User: How does a nanobody grip a site where greasy side chains sit among glutamates, basic residues and exposed backbone? My target is immunity protein 26 of a polymorphic toxin system from Acanthopleuribacter pedis.

Target sequence: MPRKKLNYQEGTCFFVPLENGEYGRGIVARLRGDGVVFGYFFGPALRKPEGDFKGLLAKDAALVGKFGDPGLLEKTWPIQGQLPDWNRAKWPLPPLYREDDDESKVIISHYDDLNMEFLYEEKCPVENAKELPEDALFGYVAAEIRLAMLLTS

Starting nanobody: EVQLVESGGGTVQPGGSLRLSCEVSGTRFRLEKMGWDRQAPGKQRELVATIINNGNTNYADSVKGRFAISRDKDKNTVYLEMNNLKPEDTAVYYCDVFSFRSGSDTFRTSWGQGTQVTVSS

Predicted complex (target, then binder):
Amino acid sequence: MPRKKLNYQEGTCFFVPLENGEYGRGIVARLRGDGVVFGYFFGPALRKPEGDFKGLLAKDAALVGKFGDPGLLEKTWPIQGQLPDWNRAKWPLPPLYREDDDESKVIISHYDDLNMEFLYEEKCPVENAKELPEDALFGYVAAEIRLAMLLTS
Amino acid sequence: EVQLVESGGGTVQPGGSLRLSCEVSGTRFRLEKMGWDRQAPGKQRELVATIINNGNTNYADSVKGRFAISRDKDKNTVYLEMNNLKPEDTAVYYCDVFSFRSGSDTFRTSWGQGTQVTVSS
Repeated sequence: MPRKKLNYQEGTCFFVPLENGEYGRGIVARLRGDGVVFGYFFGPALRKPEGDFKGLLAKDAALVGKFGDPGLLEKTWPIQGQLPDWNRAKWPLPPLYREDDDESKVIISHYDDLNMEFLYEEKCPVENAKELPEDALFGYVAAEIRLAMLLTS
Repeated sequence: EVQLVESGGGTVQPGGSLRLSCEVSGTRFRLEKMGWDRQAPGKQRELVATIINNGNTNYADSVKGRFAISRDKDKNTVYLEMNNLKPEDTAVYYCDVFSFRSGSDTFRTSWGQGTQVTVSS
């Protein structure tokens, strides 16, 4: 049977509706192949799902992480197009952190850059996670809520 | 336990300046958003300014152009530079920090004891 054709790929640019009627911006960086996507999300909040993704840098993202693709598939997250000059190296898949029972430590997990397959994890001091995204899978509504919390009052 | 210590409050004349500081300790959580609220006597607590982890800021309309928020990620410290102070800025100023709960769409919030700012005419 032929595989379902996705309406998105690495470098896809999209808008994220926020509860206050404004929009954030997002970029697809990696696909795990099972409906899990790694994405970069940006402010400022926009009044309309219009605008340019040119000049966005990975380091300036407001929210970064793994999310489910129903928002993209169902088009509740409108797709704008494709980043020109898409370059995977400019949009890394970093290690991700999660809480540990030891309050001085975190767990940092490392994933294969091609397919987001788990490679290994390590227990590290909390200081090592200051700049790392959380290792959690967001539903698309949860991603909207988190992004709204960051971008709006 | 998370502890937030605000400092830098005081009494100034209209048009004066103050710099508030808030040092956050005792947290292992990534602080996604930090900010300042204020509460004047007999009024509800209101947002003043926020800064998120990527450095982006947001301000209440009443303080735009007069206040500036910044942070030092290495020290988990947030600052509020307050300029051209007005009597209506008189309030207790509270530092707030927010972190996401792992695997959830809910948040941890913490705030300090506050620091008094008085702008006397």

Expert: It has to cover the nonpolar surface while giving nearby polar groups partners to replace water. Here the target's Ala62, Met149 and Leu150 offer nonpolar contact, while its Glu99, Lys130, Glu131, Glu134 and Arg146 bring charge. All structures and binding changes here are predictions, not measurements. Numbering is sequential along each chain, with no antibody scheme, and each round is compared with the parent, the best design so far.

User: What does K33R+F100I do, in CDR1 and CDR3?

Expert: It is predicted to be severely damaging. The parent's Lys33 hydrogen-bonds to the backbone of target Met149 and Thr152, and its Phe100 rests against target Arg146, Met149 and Leu150. The variant cannot be placed reliably. A broader charged group or a beta-branched side chain may fit poorly, but their effects cannot be separated.

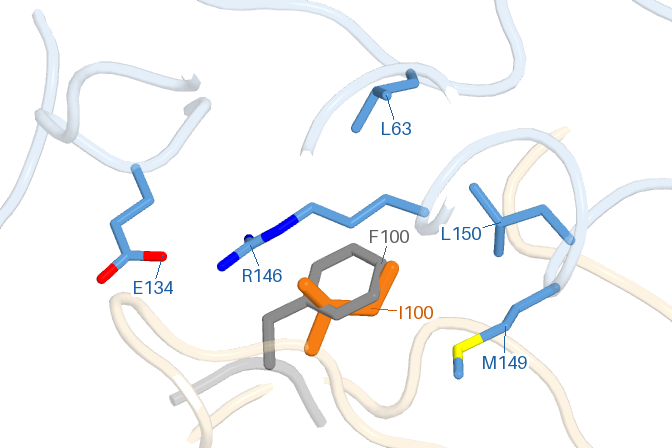
F100I near target Arg146, Met149 and Leu150, with the old side chain gray, the new one orange and target residues blue. Each close-up shows one of several predicted models, with close polar atoms joined by dashes; only those that persist from model to model count as bonds in the text.

User: And N53Y+F98L, in CDR2 and CDR3?

Expert: This pair is predicted to be advantageous and becomes the parent. Binder Asn53 only grazes target Glu131, whereas tyrosine lies against it and hydrogen-bonds to it and to the target's Lys130 backbone. Binder Leu98 meets target Met149, as phenylalanine does. Tyrosine's longer reach plausibly helps, though either edit could contribute.

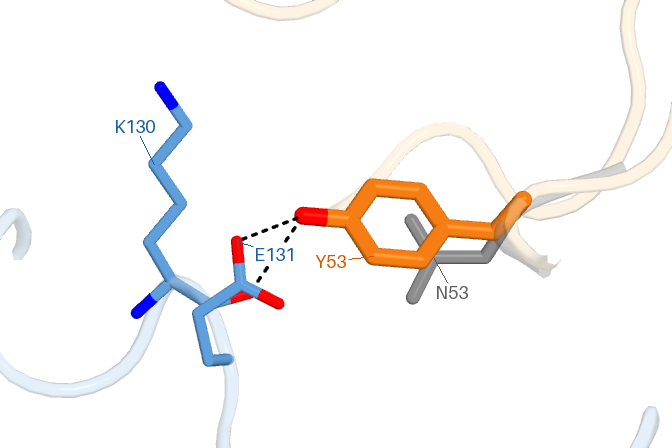
N53Y beside target Lys130 and Glu131.

User: How does R28H+T109D fare, in CDR1 and CDR3?

Expert: The prediction is that it is very damaging, so the parent stays. Binder Arg28 forms a salt bridge with target Glu99 and hydrogen-bonds to the target backbone at Asp100 and Glu103; binder Thr109 has no lasting contact. No dependable complex emerges. Histidine, shorter and mostly neutral, probably cannot replace that charge pairing.

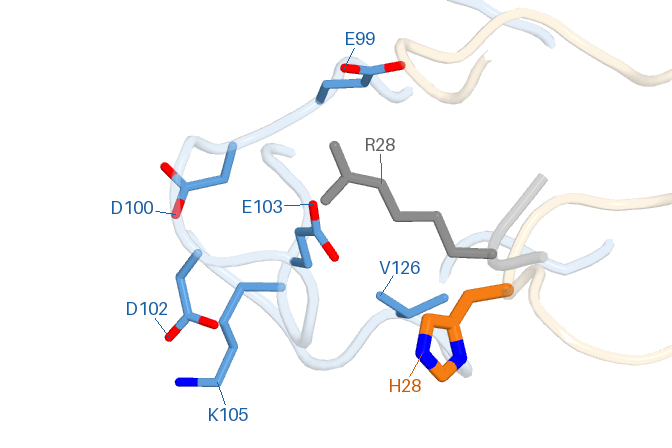
R28H laid onto the parent's pose, near target Glu99, Asp100 and Glu103.

User: What about L98F+G103M, both in CDR3?

Expert: It is predicted to be damaging and is dropped. Binder residue 98 loses its steady contact with target Met149. The backbone of binder Gly103 hydrogen-bonds to target Glu134, which methionine merely brushes. Glycine may permit a loop shape that methionine disfavors.

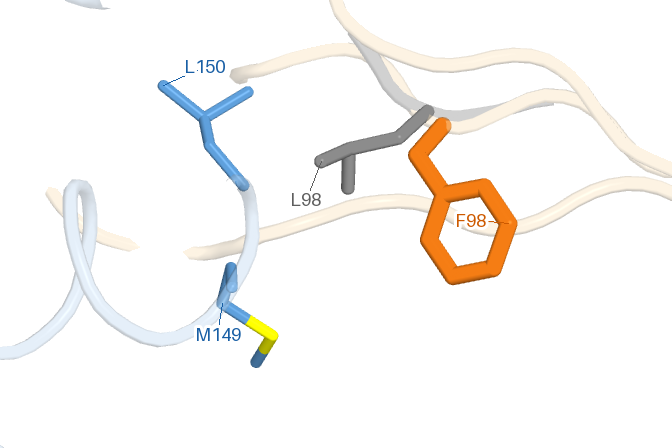
L98F beside target Met149 and Leu150.

User: What follows from F29D+T106K, in CDR1 and CDR3?

Expert: These edits are also predicted to be damaging. Binder Phe29 leans on target Glu99, while aspartate holds no contact, perhaps through charge repulsion. Binder Thr106 makes a backbone hydrogen bond to target Arg146; lysine only skims target Ala142. The nanobody also sits differently, so local explanations are tentative.

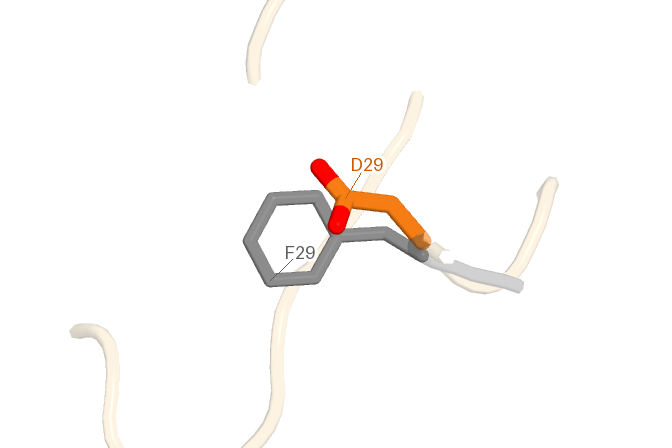
F29D with the old binder laid onto the new pose, and no target residue near enough to draw.

User: And F29M+I52M, in CDR1 and CDR2?

Expert: The pair is predicted to be highly damaging. In the parent, Phe29 meets target Glu99 and Ile52 nestles against target Ala62 and Leu150. The variant's placement is uncertain. Methionine is nonpolar but flexible, so shape may matter at one or both positions.

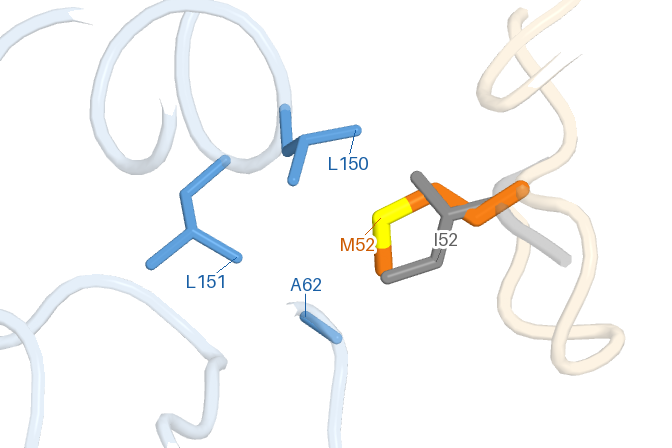
I52M near target Ala62, Leu150 and Leu151.

User: What does I52W+R101Y give, in CDR2 and CDR3?

Expert: A change predicted to be severely damaging. It alters binder Ile52 on the nonpolar patch and binder Arg101, whose backbone hydrogen-bonds to target Arg146. Tryptophan may be too large beside target Ala62 and Leu150, but there is no trustworthy complex to confirm that.

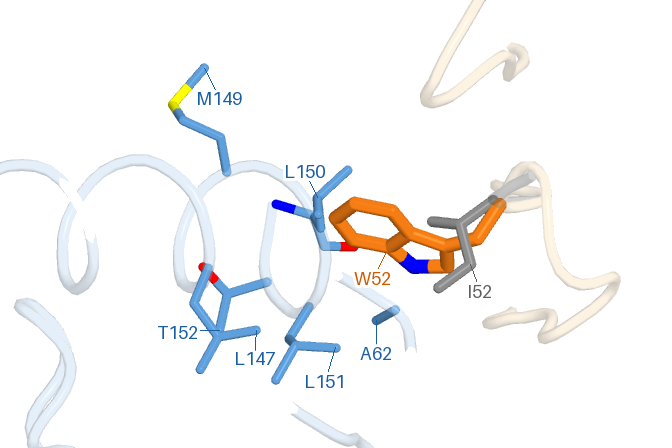
I52W laid onto the parent's pose, near target Ala62, Met149 and Leu150.

User: How about R30Q+S104D, in CDR1 and CDR3?

Expert: This is predicted to be very damaging too. Binder Arg30 lightly contacts target Lys130, Glu131 and Leu132, and binder Ser104 makes a backbone hydrogen bond to target Arg146. The variant finds no convincing position. Both edits make the binder more negative, which may suit this glutamate-rich site poorly.

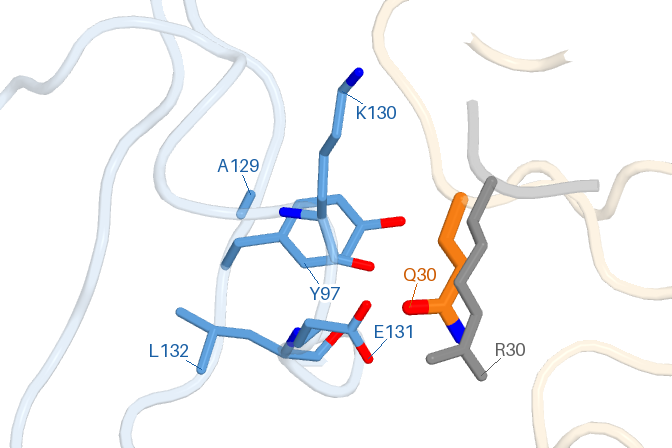
R30Q near target Lys130, Glu131 and Leu132.

User: What happens with F100L+R101H, neighbors in CDR3?

Expert: They are predicted to be strongly advantageous, and both enter the parent. Binder Phe100 contacts target Arg146 and Leu150; leucine keeps these, adds target Met149 and makes a backbone hydrogen bond to Arg146, as binder Arg101 does before the edit. Binder His101 now lies against target Tyr97 and Glu99, hydrogen-bonding to them and to target Glu134.

Leucine seems to fit the helix surface while histidine's compact polar ring satisfies the adjacent polar cluster, though neither is tested alone. Elsewhere, binder Phe29 gains contact with target Val126, and the hydrogen bond to the target's Lys130 backbone passes from binder Tyr53 to binder Arg30.

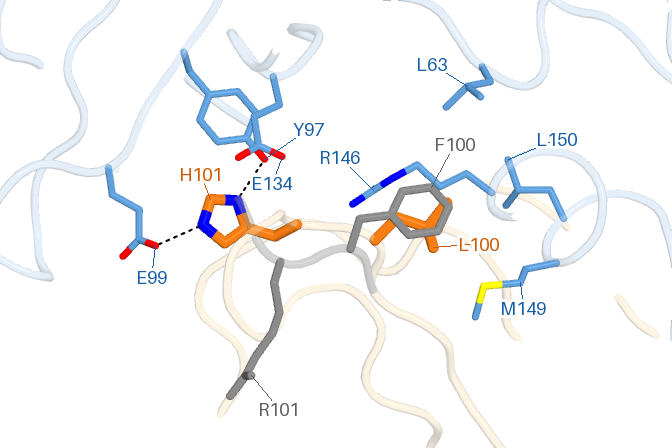
F100L+R101H among target Tyr97, Glu99, Glu134, Arg146, Met149 and Leu150.

User: And L100Y+S102I, in the same loop?

Expert: Against the new parent, it is predicted to be highly damaging. Binder Ser102 hydrogen-bonds to target Glu134 through side chain and backbone, and isoleucine lacks its hydroxyl. Tyrosine may crowd the spot leucine fills beside target Met149 and Leu150. The variant's own contacts are unresolved.

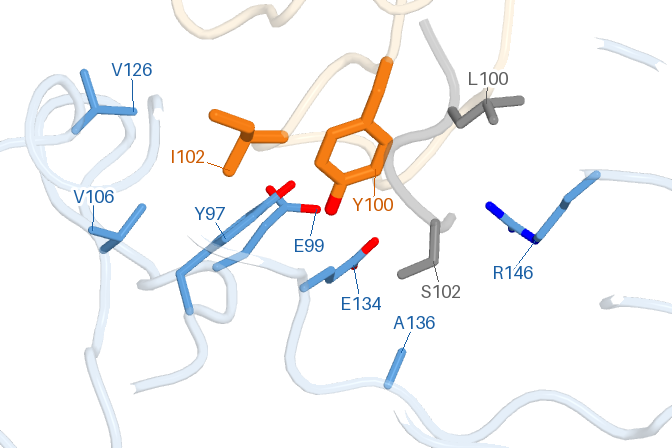
L100Y+S102I laid onto the parent's pose, near target Tyr97, Glu99, Glu134 and Arg146.

User: What about Y53N+L98F, restoring two starting residues?

Expert: Reverting them is predicted to be very damaging. Binder residue 53 gives up its hold on target Lys130 and Glu131, and binder residue 98 no longer stays against target Met149. This suggests that tyrosine and leucine, as a pair, still matter after the CDR3 changes.

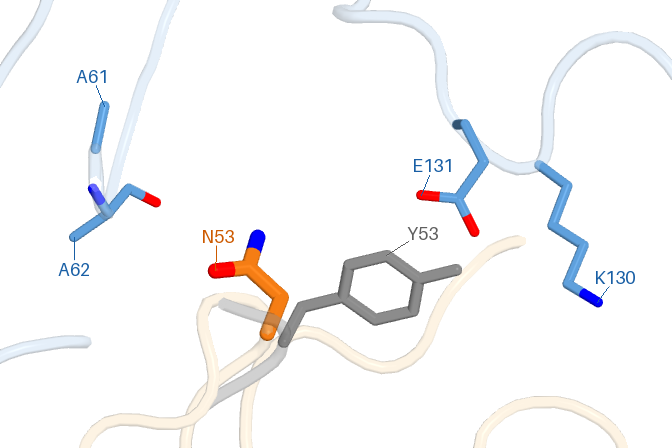
Y53N near target Ala61, Ala62, Lys130 and Glu131.

User: How does F29Y+Y53F do, adding one hydroxyl and removing another?

Expert: The exchange is predicted to be severely damaging. Binder Phe29 now sits against target Tyr97, Glu99 and Val126, where a hydroxyl might not fit. Binder Phe53 would lack tyrosine's hydroxyl for bonding to target Glu131. With no reliable arrangement to inspect, either explanation remains possible.

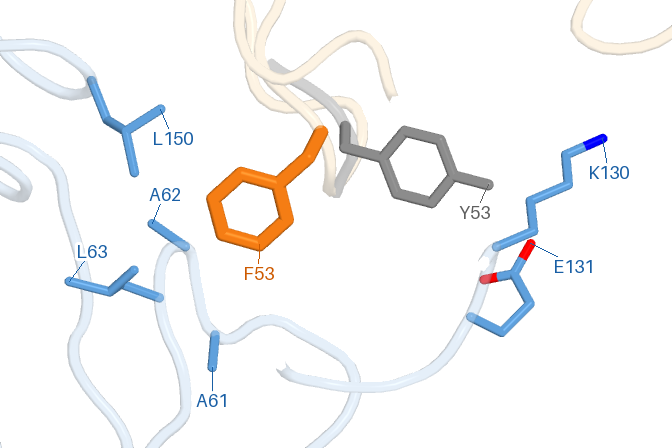
Y53F laid onto the parent's pose, near target Ala62, Lys130 and Glu131.

User: And Y53I+L100Q?

Expert: This round is also predicted to be highly damaging. Isoleucine cannot make binder Tyr53's side-chain hydrogen bond to target Glu131, and glutamine would bring an amide to the target's nonpolar Met149 and Leu150. These mismatches are inferred, since the variant has no well-defined placement.

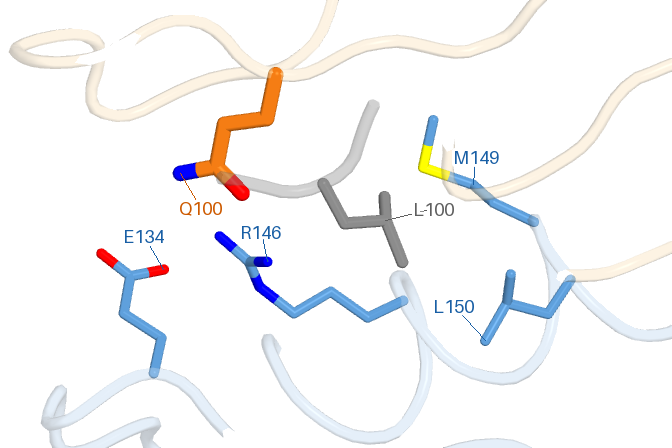
L100Q laid onto the parent's pose, near target Arg146, Met149 and Leu150.

User: What does R28L+L100A do?

Expert: It is predicted to be very damaging. Leucine cannot form binder Arg28's salt bridge with target Glu99, and alanine is probably too short to span target Arg146, Met149 and Leu150 as binder Leu100 does. The modelled complex is too uncertain to show new contacts.

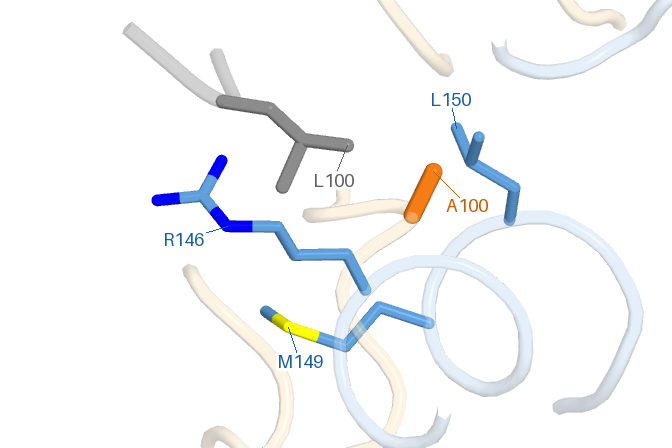
L100A laid onto the parent's pose, near target Arg146, Met149 and Leu150.

User: How about E32W+D105W, in CDR1 and CDR3?

Expert: Together they are predicted to be severely damaging. Binder Glu32 only grazes target Leu150, and binder Asp105 only grazes target Arg146. The variant cannot be positioned with confidence, and such light contacts do not explain why. Tryptophan's bulk might disturb the loops.

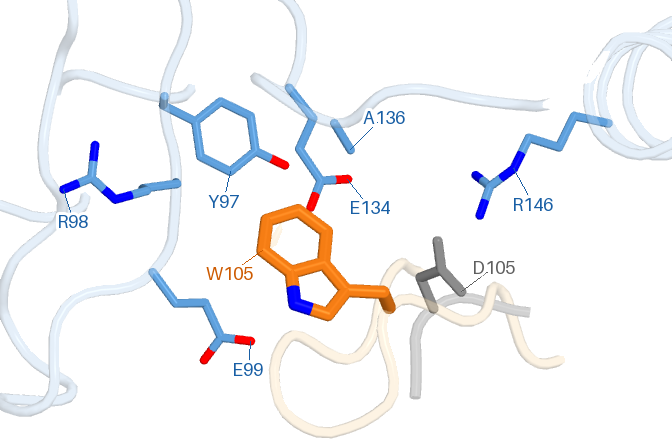
D105W laid onto the parent's pose, near target Tyr97, Glu134 and Arg146.

User: And R28H+Y53D?

Expert: The combination is predicted to be highly damaging, and the parent stands. Histidine probably forfeits binder Arg28's salt bridge with target Glu99, while aspartate would replace binder Tyr53's ring with a negative charge beside target Glu131. No credible binding arrangement emerges.

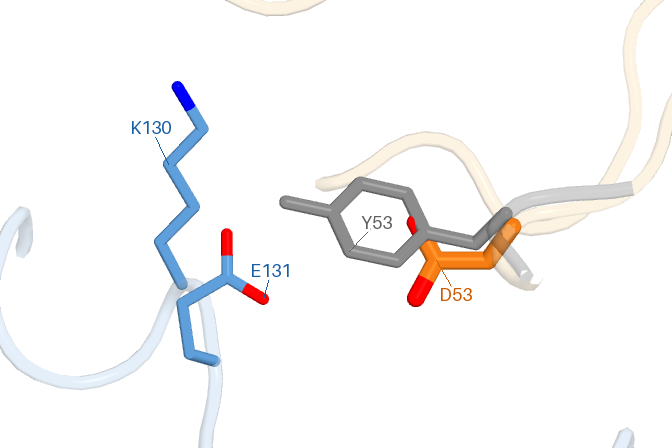
Y53D laid onto the parent's pose, beside target Lys130 and Glu131.

User: Which design comes out best overall?

Expert: The one carrying N53Y+F98L+F100L+R101H. It is predicted to bind far better than the start, with a confidently modelled interface.

Final sequence: EVQLVESGGGTVQPGGSLRLSCEVSGTRFRLEKMGWDRQAPGKQRELVATIIYNGNTNYADSVKGRFAISRDKDKNTVYLEMNNLKPEDTAVYYCDVLSLHSGSDTFRTSWGQGTQVTVSS

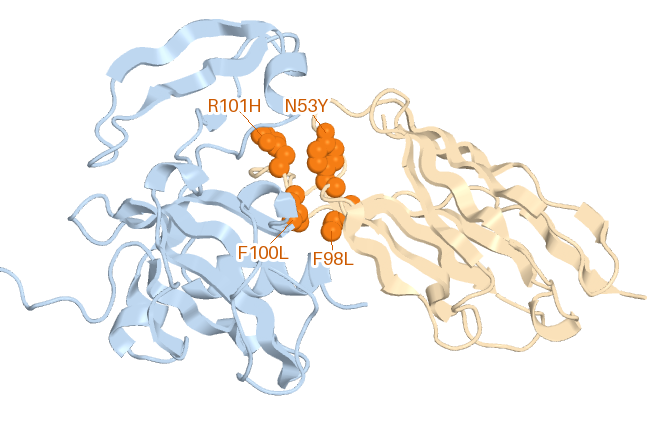
The whole final complex, with the target pale blue, the binder pale orange and side chains that differ from the start as orange spheres.

User: What does this target want from a binder?

Expert: The predictions favor medium-sized aliphatic side chains on the nonpolar patch: binder Ile52 against target Ala62 and Leu150, and binder Leu98 and Leu100 around target Met149. For the glutamates, they favor charged or hydrogen-bonding partners: binder Arg28 for target Glu99, binder Tyr53 for target Glu131, binder Ser102 for target Glu134, and binder His101 linking target Tyr97, Glu99 and Glu134. They also favor keeping the binder's Phe29 ring, its flexible Gly103 and its Lys33, which bonds to target backbone.

Because every edit comes paired, warnings about single positions are inferences. The predictions argue against adding negative charge near the glutamates, removing the binder's Arg28 charge or Tyr53 hydroxyl, introducing tryptophan at the positions tried, and making binder residue 100 tiny, polar or beta-branched.